Side-chain requirements of a minibinder against an anti-sigma factor antagonist

The target was an anti-sigma factor antagonist from Bacteroidota, or possibly one domain of it: MDFKIDKLDGFMVVKVLKEKLDTNIAPNLKSEIVLLSGNGEKNILLDLSQCNYCDSSGLSSILVANRLCKNADGVFIISGLQPAVERLIAVSQLDTVLNIAPDVEDGIQMMRQSIGEK

The starting design was a 71-residue minibinder: QVWHFPNYRIVADKEFHIAVIYDKKNDVLLLLDLKTGDSEKGDKAEGVSASYKDGLLTVTMPDMKVTLDLN

Modelled complex:
């Protein structure tokens, strides 16, 4: 099982259960986000706390999720970045584009505030 | 390595094998895998493309074309 998907009040929490967000699971994550978006889910919190690795395939899935939420006037937040993944996002300067929370609990709070302000 | 242009930001890192082209005007991101040369992106931007060969990153944008030496 690659993902755990939970619906909270007004948003989805998608947790990646594998240690590597790479070519082996990134296309599946992309497909899952597309499906959620097609069902009207525009507010998605991605929990990467179990991931110690992410490559260009993983980044692509993250960017697709971000774009889908943005295009739907929704909110996309990522959380729980381990050091290697955090460095990848920082060196690519995607931290200026993505909404990042320190952990899933802070991500949930950020999500509720963002939805409440809209 | 980061290159700043009026309408674009280009980032490349050989250790992580990635290049990111950010079209600031249209809010569009192009992602390139430096190992395979494959472009992957969450966005589709007409007129923005990138390729990588022999340490040279070539980025084509509607108003400019640049070749950046990563060697």
């Amino acid at each position: 099982m690659d993902f755990k998907i939970d619906k909270l009040d007004g948003f989805m929490v998608v947790k990646v259960l594998k240690e590597k967000l790479d070519t082996n699971i990134a296309p599946n994550l992309k497909s899952e986000i597309v499906l959620l978006s097609g069902n009207g889910e525009k507010n998605i919190l991605l929990d990467l706390s179990q991931c110690n690795y992410c490559d260009s395939s993983g980044l692509s899935s993250i960017l697709v999720a971000n774009r889908l939420c943005k295009n739907a006037d929704g909110v996309f937040i990522i959380s729980g970045l381990q050091p290697a993944v955090e460095r990848l996002i920082a060196v690519s300067q995607l931290d200026t584009v993505l909404n990042i929370a320190p952990d899933v609990e802070d991500g949930i709070q950020m999500m509720r505030q963002s939805i409440g302000e809209k | 390595q980061v290159w700043h242009f009026p309408n674009y930001r280009i980032v490349a890192d050989k250790e992580f094998h990635i290049a990111v082209i950010y079209d600031k005007k249209n809010d569009v991101l192009l992602l390139l895998d430096l190992k395979t040369g494959d472009s992957e992106k969450g966005d589709k931007a007409e007129g923005v493309s990138a390729s990588y060969k022999d340490g040279l990153l070539t980025v084509t944008m509607p108003d400019m074309k640049v070749t950046l030496d990563l060697n």

The site was largely helical. Its hydrophobic residues, Leu59, Leu63, Val64, Leu88, Val91, Leu94 and Val97, were accompanied by polar ones, including Ser56, Ser60, Ser92 and the loop residue Gln93, and by the basic Lys30, Arg67, Lys70 and Arg87. All structures and binding effects described here were computed, and none was measured experimentally. Each design was made from, and compared with, the best one so far, termed the reference.

The first design combined p.Val2Thr and p.Leu29Val. Val2, on the binder's first strand, had rested against target Gln93, and Leu29, on the fourth, against target Leu63 and Leu94. As a result of these edits, predicted affinity was gained, and the design became the reference. Thr2 hydrogen-bonded to Gln93, while Val29 met Leu63 and target Val97; binder Glu40 lost a hydrogen bond to target Ser60. Threonine offers a hydroxyl in a valine-sized side chain, which plausibly suited a glutamine partner, but this comparison could not separate the two edits.

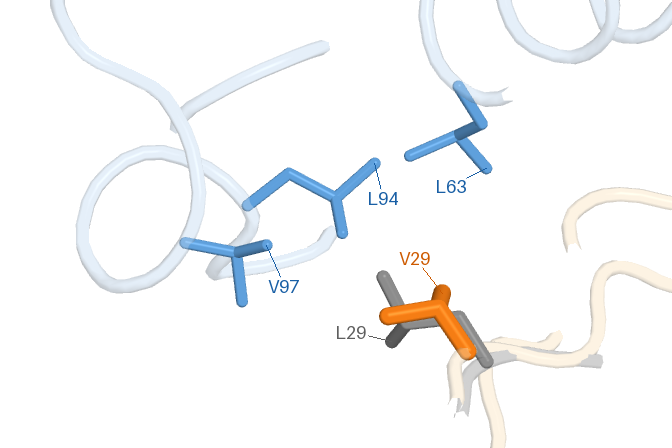
The p.Leu29Val edit with target Leu63, Leu94 and Val97, showing the old side chain in gray, the new one in orange and target residues in blue. The close-ups each come from a single predicted structure, whose polar contacts are dashed; only those that persist from model to model count as bonds in the text.

The second design paired p.Arg9Pro with p.Asp43Asn. Arg9, on the second strand, had hydrogen-bonded to target Gln93 and Thr96, and the loop residue Asp43 had formed a salt bridge with target Arg67. The computed effect on binding was strongly unfavorable, and the pair was discarded. Pro9 made no lasting contact, and Asn43 only grazed Arg67. Proline may have distorted the strand, and asparagine lacks the charge for a salt bridge, so either edit could have been responsible.

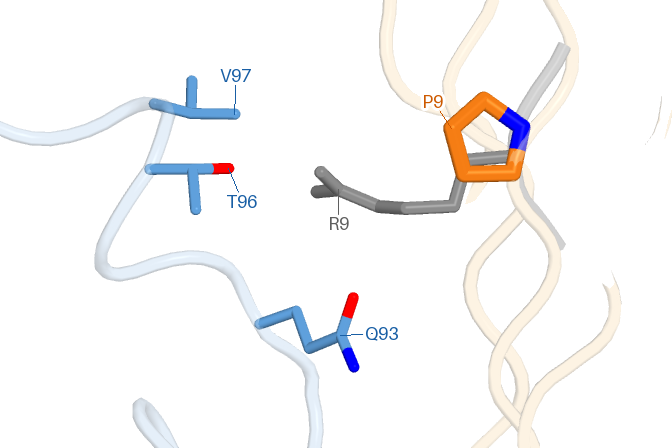
The p.Arg9Pro edit with target Gln93, Thr96 and Val97.

In the third design, p.Val20Ser replaced a third-strand valine that had only brushed target Ser92 and Leu94. Under this edit the modelled interface became stronger, and the design was adopted as the reference. Ser20 hydrogen-bonded to the backbone of Ser92. Binder Tyr22 gained bonds to the target backbone at Ser92 and Gln93, and binder Ile18 reached target Leu59, although binder Arg9 gave up some contacts. A small hydroxyl side chain probably suited this exposed backbone better than a branched hydrocarbon.

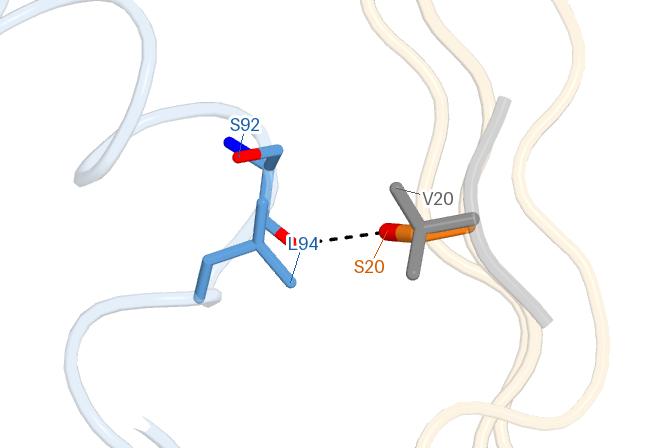
The p.Val20Ser edit with target Ser92 and Leu94.

The fourth design carried p.Asp27Ala and p.Leu31Arg. Asp27, in a loop, had paired with target Lys70, and Leu31, on the fourth strand, had lain against target Leu59 and Leu63. The variant was expected to bind far less tightly than the reference and was dropped. It could not be placed reliably on the target, leaving its contacts unknown. A charge facing two leucines was a likely cause, although removing the salt bridge may also have mattered.

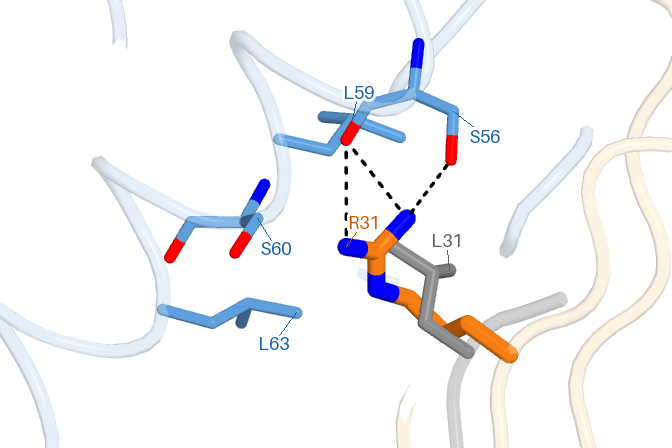
The p.Leu31Arg edit with target Ser56, Leu59, Ser60 and Leu63.

The fifth design joined p.Asp13Tyr, at a second-strand residue touching target Val91, with p.Leu31Lys, opposite the same target leucines. These edits brought a large loss of predicted affinity and were not kept. Again, no dependable binding arrangement emerged. Both designs with a basic residue at position 31 had thus fared alike, suggesting a need for a hydrophobic side chain there, though neither tested that edit alone.

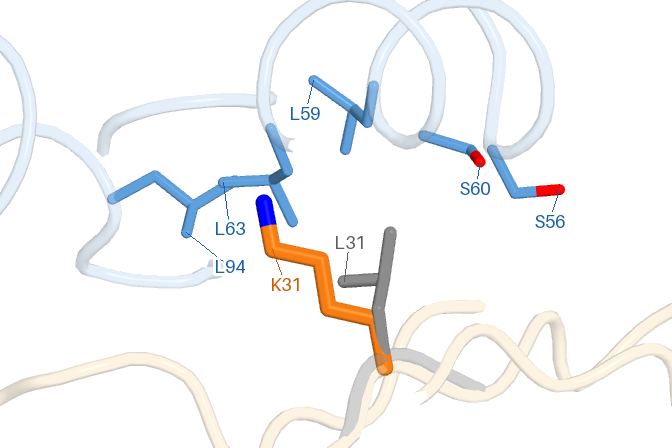
The p.Leu31Lys edit, with the variant laid onto the earlier design's pose, beside target Ser56, Leu59, Ser60, Leu63 and Leu94.

The sixth design introduced p.Glu40Tyr on the fifth strand. In the reference, Glu40 bridged target Lys30 and Arg67 and once more hydrogen-bonded to target Ser60. When the edit was evaluated, the prediction was strongly unfavorable, and the reference stood. Tyr40 lay against target Ser56 and Ser60 without those polar bonds. Elsewhere, binder Tyr22 lost its bonds to the backbone of target Ser92 and Gln93, while binder Arg9 recovered earlier ones. In this setting, the ring apparently found too little packing to repay the lost salt bridges.

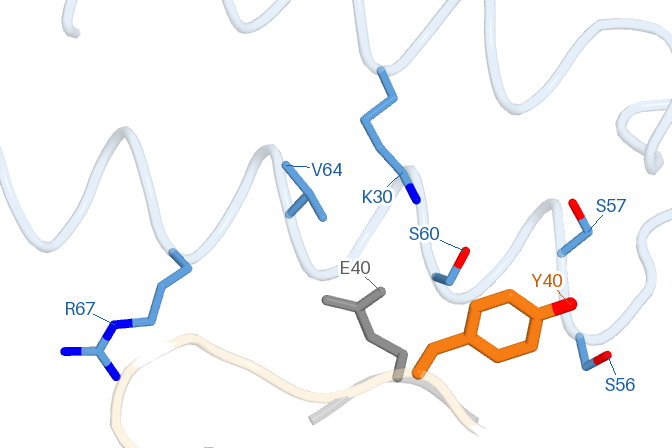
The p.Glu40Tyr edit with target Lys30, Ser56, Ser60, Val64 and Arg67.

The seventh design, p.Thr2Tyr, altered the threonine that hydrogen-bonded to target Gln93. The modelled interface became much weaker, so threonine was retained. Tyr2 scarcely reached Gln93, the binder shifted, and its Ile18 and Tyr22 lost contacts with target Ser92. The long aromatic side chain probably could not put its hydroxyl where threonine had.

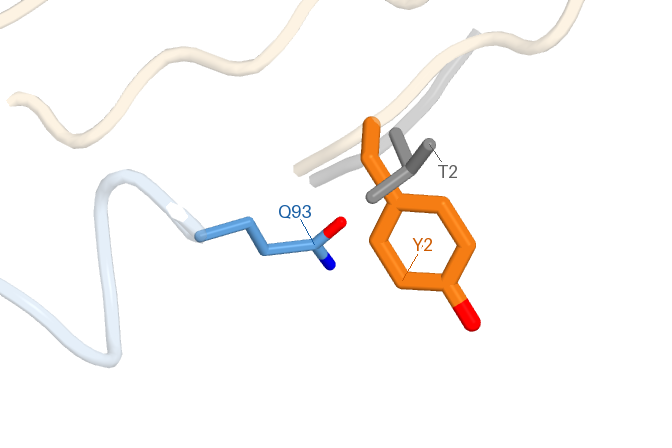
The p.Thr2Tyr edit with target Gln93.

The eighth design, p.Val29Leu, restored the starting residue at a position where valine no longer touched the target consistently. This variant was predicted to bind far less tightly than the reference, and valine stayed. Leu29 again met target Leu63 and Leu94, but binder Ile18 lost its packing against target Ser92, and binder Tyr22 its bonds to the backbone there and at Gln93. The larger residue may have propped the sheet away from its preferred seating, gaining local contact at the expense of the wider fit.

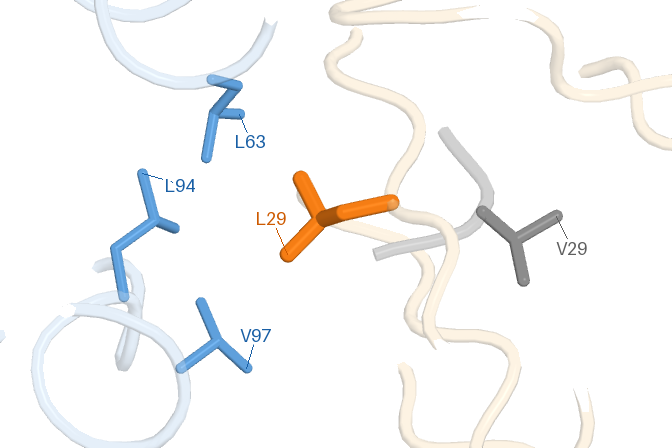
The p.Val29Leu edit with target Leu63, Leu94 and Val97.

The ninth design combined p.Asp13Asn and p.Glu15Arg. Asp13 had rested on target Val91, whereas the loop residue Glu15 had no regular partner. Predicted affinity fell sharply as a result, and both edits were discarded. Asn13 made only marginal contact with Val91, Arg15 found no steady partner, and the binder moved. Together the edits made the binder more positive near target Arg87, which may have been unfavorable, but their shares were unresolved.

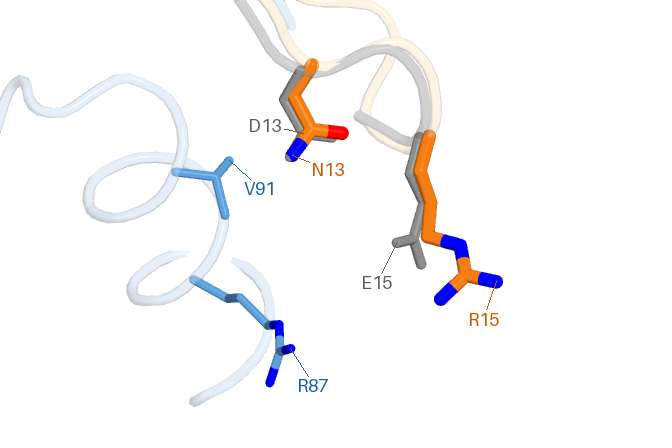
The p.Asp13Asn and p.Glu15Arg edits with target Arg87 and Val91.

The tenth design changed the same Val91-facing aspartate alone, through p.Asp13Ser. Its computed effect on binding was strongly unfavorable, leaving the reference unchanged. Ser13 hardly met target Val91, and the binder shifted, again losing contacts around target Ser92. Aspartate itself therefore seemed to help position the binder, perhaps through both reach and charge, although no salt bridge was seen.

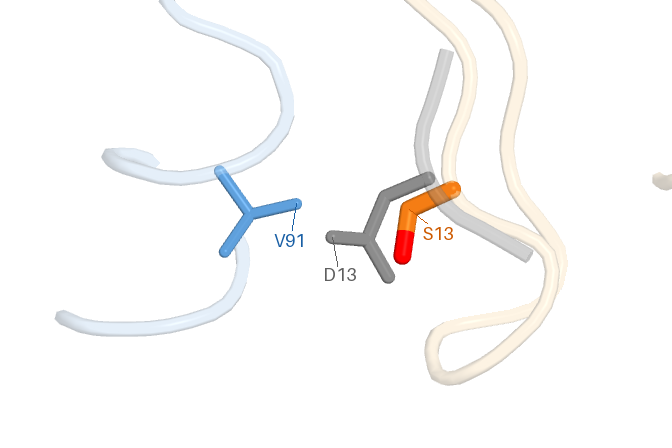
The p.Asp13Ser edit with target Val91.

The eleventh design, p.Glu40Asp, shortened the acid that engaged target Lys30, Ser60 and Arg67. Under this edit the modelled interface became neither stronger nor weaker, and glutamate was kept. Asp40 held Ser60 and Arg67 but not Lys30, and binder Asp43 lost its own bridge to Arg67. The lost bridges appeared dispensable while the other interactions persisted.

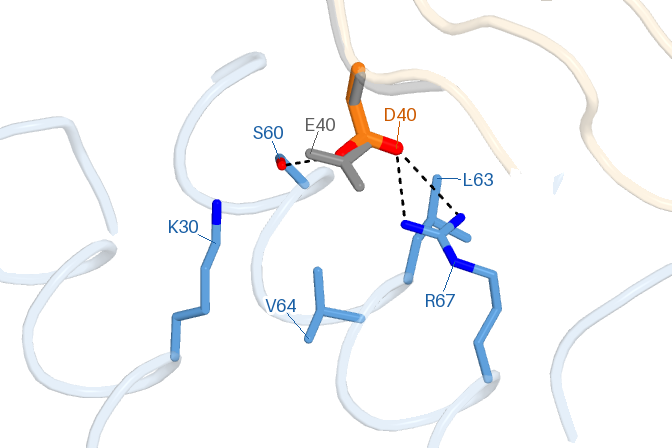
The p.Glu40Asp edit with target Lys30, Ser60, Leu63, Val64 and Arg67.

The twelfth design applied p.Asp33Pro to a fourth-strand residue that touched and hydrogen-bonded to target Ser56. The variant was expected to bind less tightly than the reference and was set aside. Pro33 still touched Ser56 but without the bond. Binder Glu40 lost its bonds to target Lys30 and Ser60, and binder Ile18 exchanged target Ser92 for Leu88. Loss of the polar group, or proline's constraint on the strand, could have explained the decline.

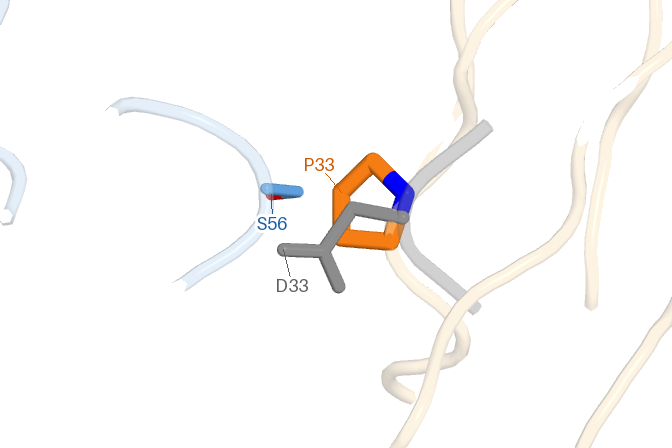
The p.Asp33Pro edit with target Ser56.

The thirteenth design, p.Tyr22Phe, concerned a third-strand tyrosine that hydrogen-bonded to the target backbone at Ser92, Gln93 and Leu94 and lay against Gln93, Leu94 and Val97. As a result of the edit, predicted affinity was gained, and this design became the reference. Phe22 preserved the packing without any of those bonds. Burying a hydroxyl costs its interactions with water, and the bonds may not have repaid that cost. Their disappearance in earlier designs was therefore more likely a sign of altered seating than the cause of the poorer predictions.

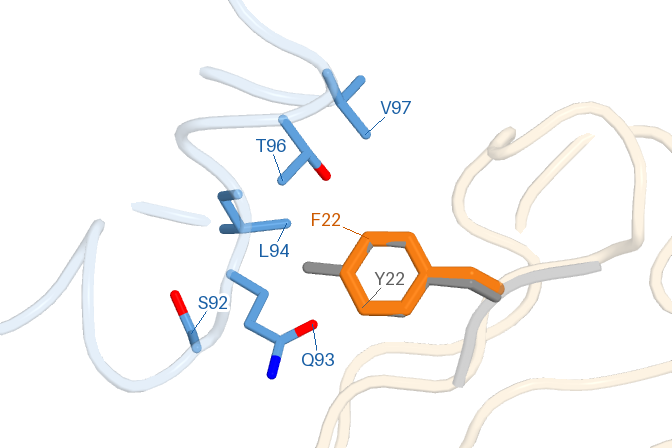
The p.Tyr22Phe edit with target Ser92, Gln93, Leu94, Thr96 and Val97.

The fourteenth design made p.Glu40Tyr in the new reference, where Glu40 still engaged target Lys30, Ser60 and Arg67. The predicted effect on binding was neutral, and the edit was not carried forward. Tyr40 now lay across target Ser60, Leu63, Val64 and Arg67 and hydrogen-bonded to the arginine, as did the backbone of binder Lys41. This broader contact probably offset the missing salt bridges. The contrast with the sixth design indicated that the edit's effect depended on binder position 22.

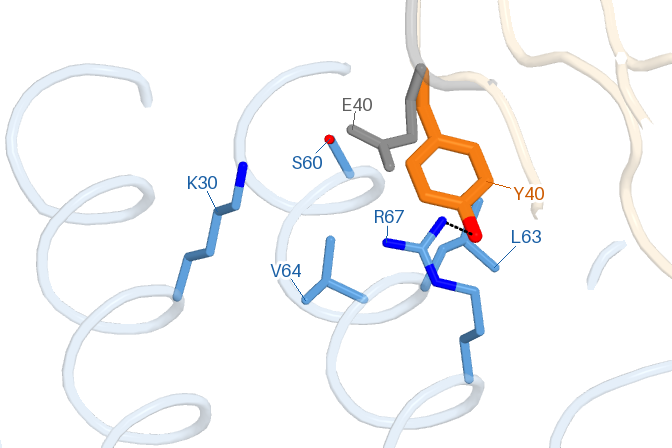
The p.Glu40Tyr edit with target Lys30, Ser60, Leu63, Val64 and Arg67.

The fifteenth design combined p.Glu40Tyr, replacing the same bridging glutamate, with p.Gln1Pro, at a terminal residue lacking any steady target contact. The modelled interface remained about as strong as that of the reference, which was retained. Tyr40 and Lys41 repeated their contacts from the preceding design, while Pro1 stayed unengaged and seemingly contributed little.

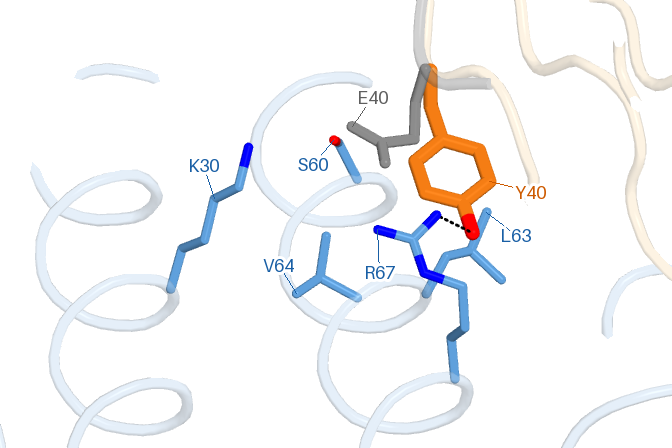
The p.Glu40Tyr edit of the paired design, with target Lys30, Ser60, Leu63, Val64 and Arg67.

The sixteenth design, p.Leu32Phe, changed a fourth-strand residue that had no persistent contact with the target. The variant was expected to bind about as well as the reference and was not adopted. Phe32 likewise found no partner. Because side chains alternate between the faces of a strand, it probably pointed away from the surface contacted by binder Leu31 and Asp33.

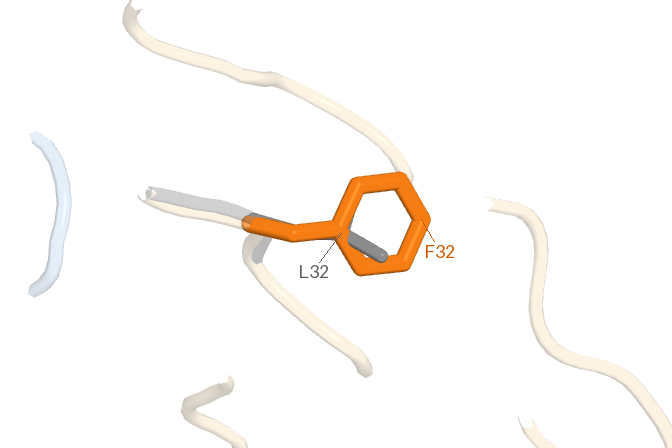
The p.Leu32Phe edit, with no target residue near enough to be drawn.

The best design overall was the thirteenth, carrying p.Val2Thr, p.Val20Ser, p.Tyr22Phe and p.Leu29Val. It was predicted to bind far better than the starting design, with a confidently modelled interface, and had the sequence: QTWHFPNYRIVADKEFHIASIFDKKNDVVLLLDLKTGDSEKGDKAEGVSASYKDGLLTVTMPDMKVTLDLN

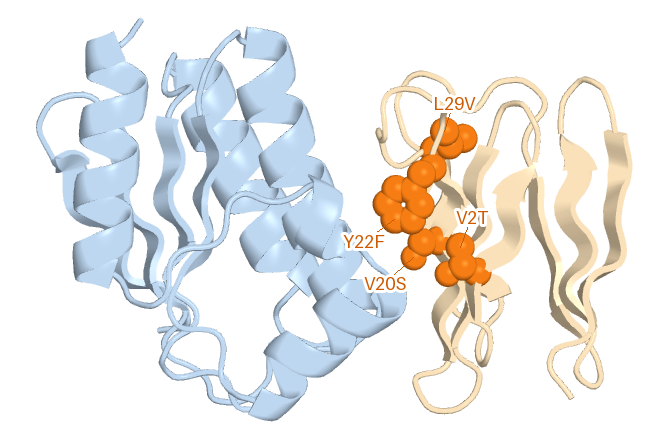
The final complex, with the target in pale blue, the binder in pale orange and the side chains that differ from the start as orange spheres.

Taken together, the predictions favored hydrophobic binder side chains over the target's nonpolar residues: Phe16 against Leu88 and Val91, Ile18 against Leu59, Leu31 against Leu59 and Leu63, and Phe22, without a hydroxyl, against Leu94 and Val97. They favored compact residues nearby, namely Ser20 at the backbone of target Ser92, Thr2 at target Gln93, and valine over leucine at position 29. Binder acids completed the interface, with Asp13 beside target Val91, Asp33 at Ser56, Asp27 at Lys70, and Glu40 and Asp43 at Arg67. Position 40 accepted aspartate, but tolerated tyrosine only alongside Phe22. The predictions disfavored added bulk at positions 2 and 29, replacement of Asp13 and proline at position 33, and, on the weaker evidence of paired edits, proline at position 9 and positive charge at position 31.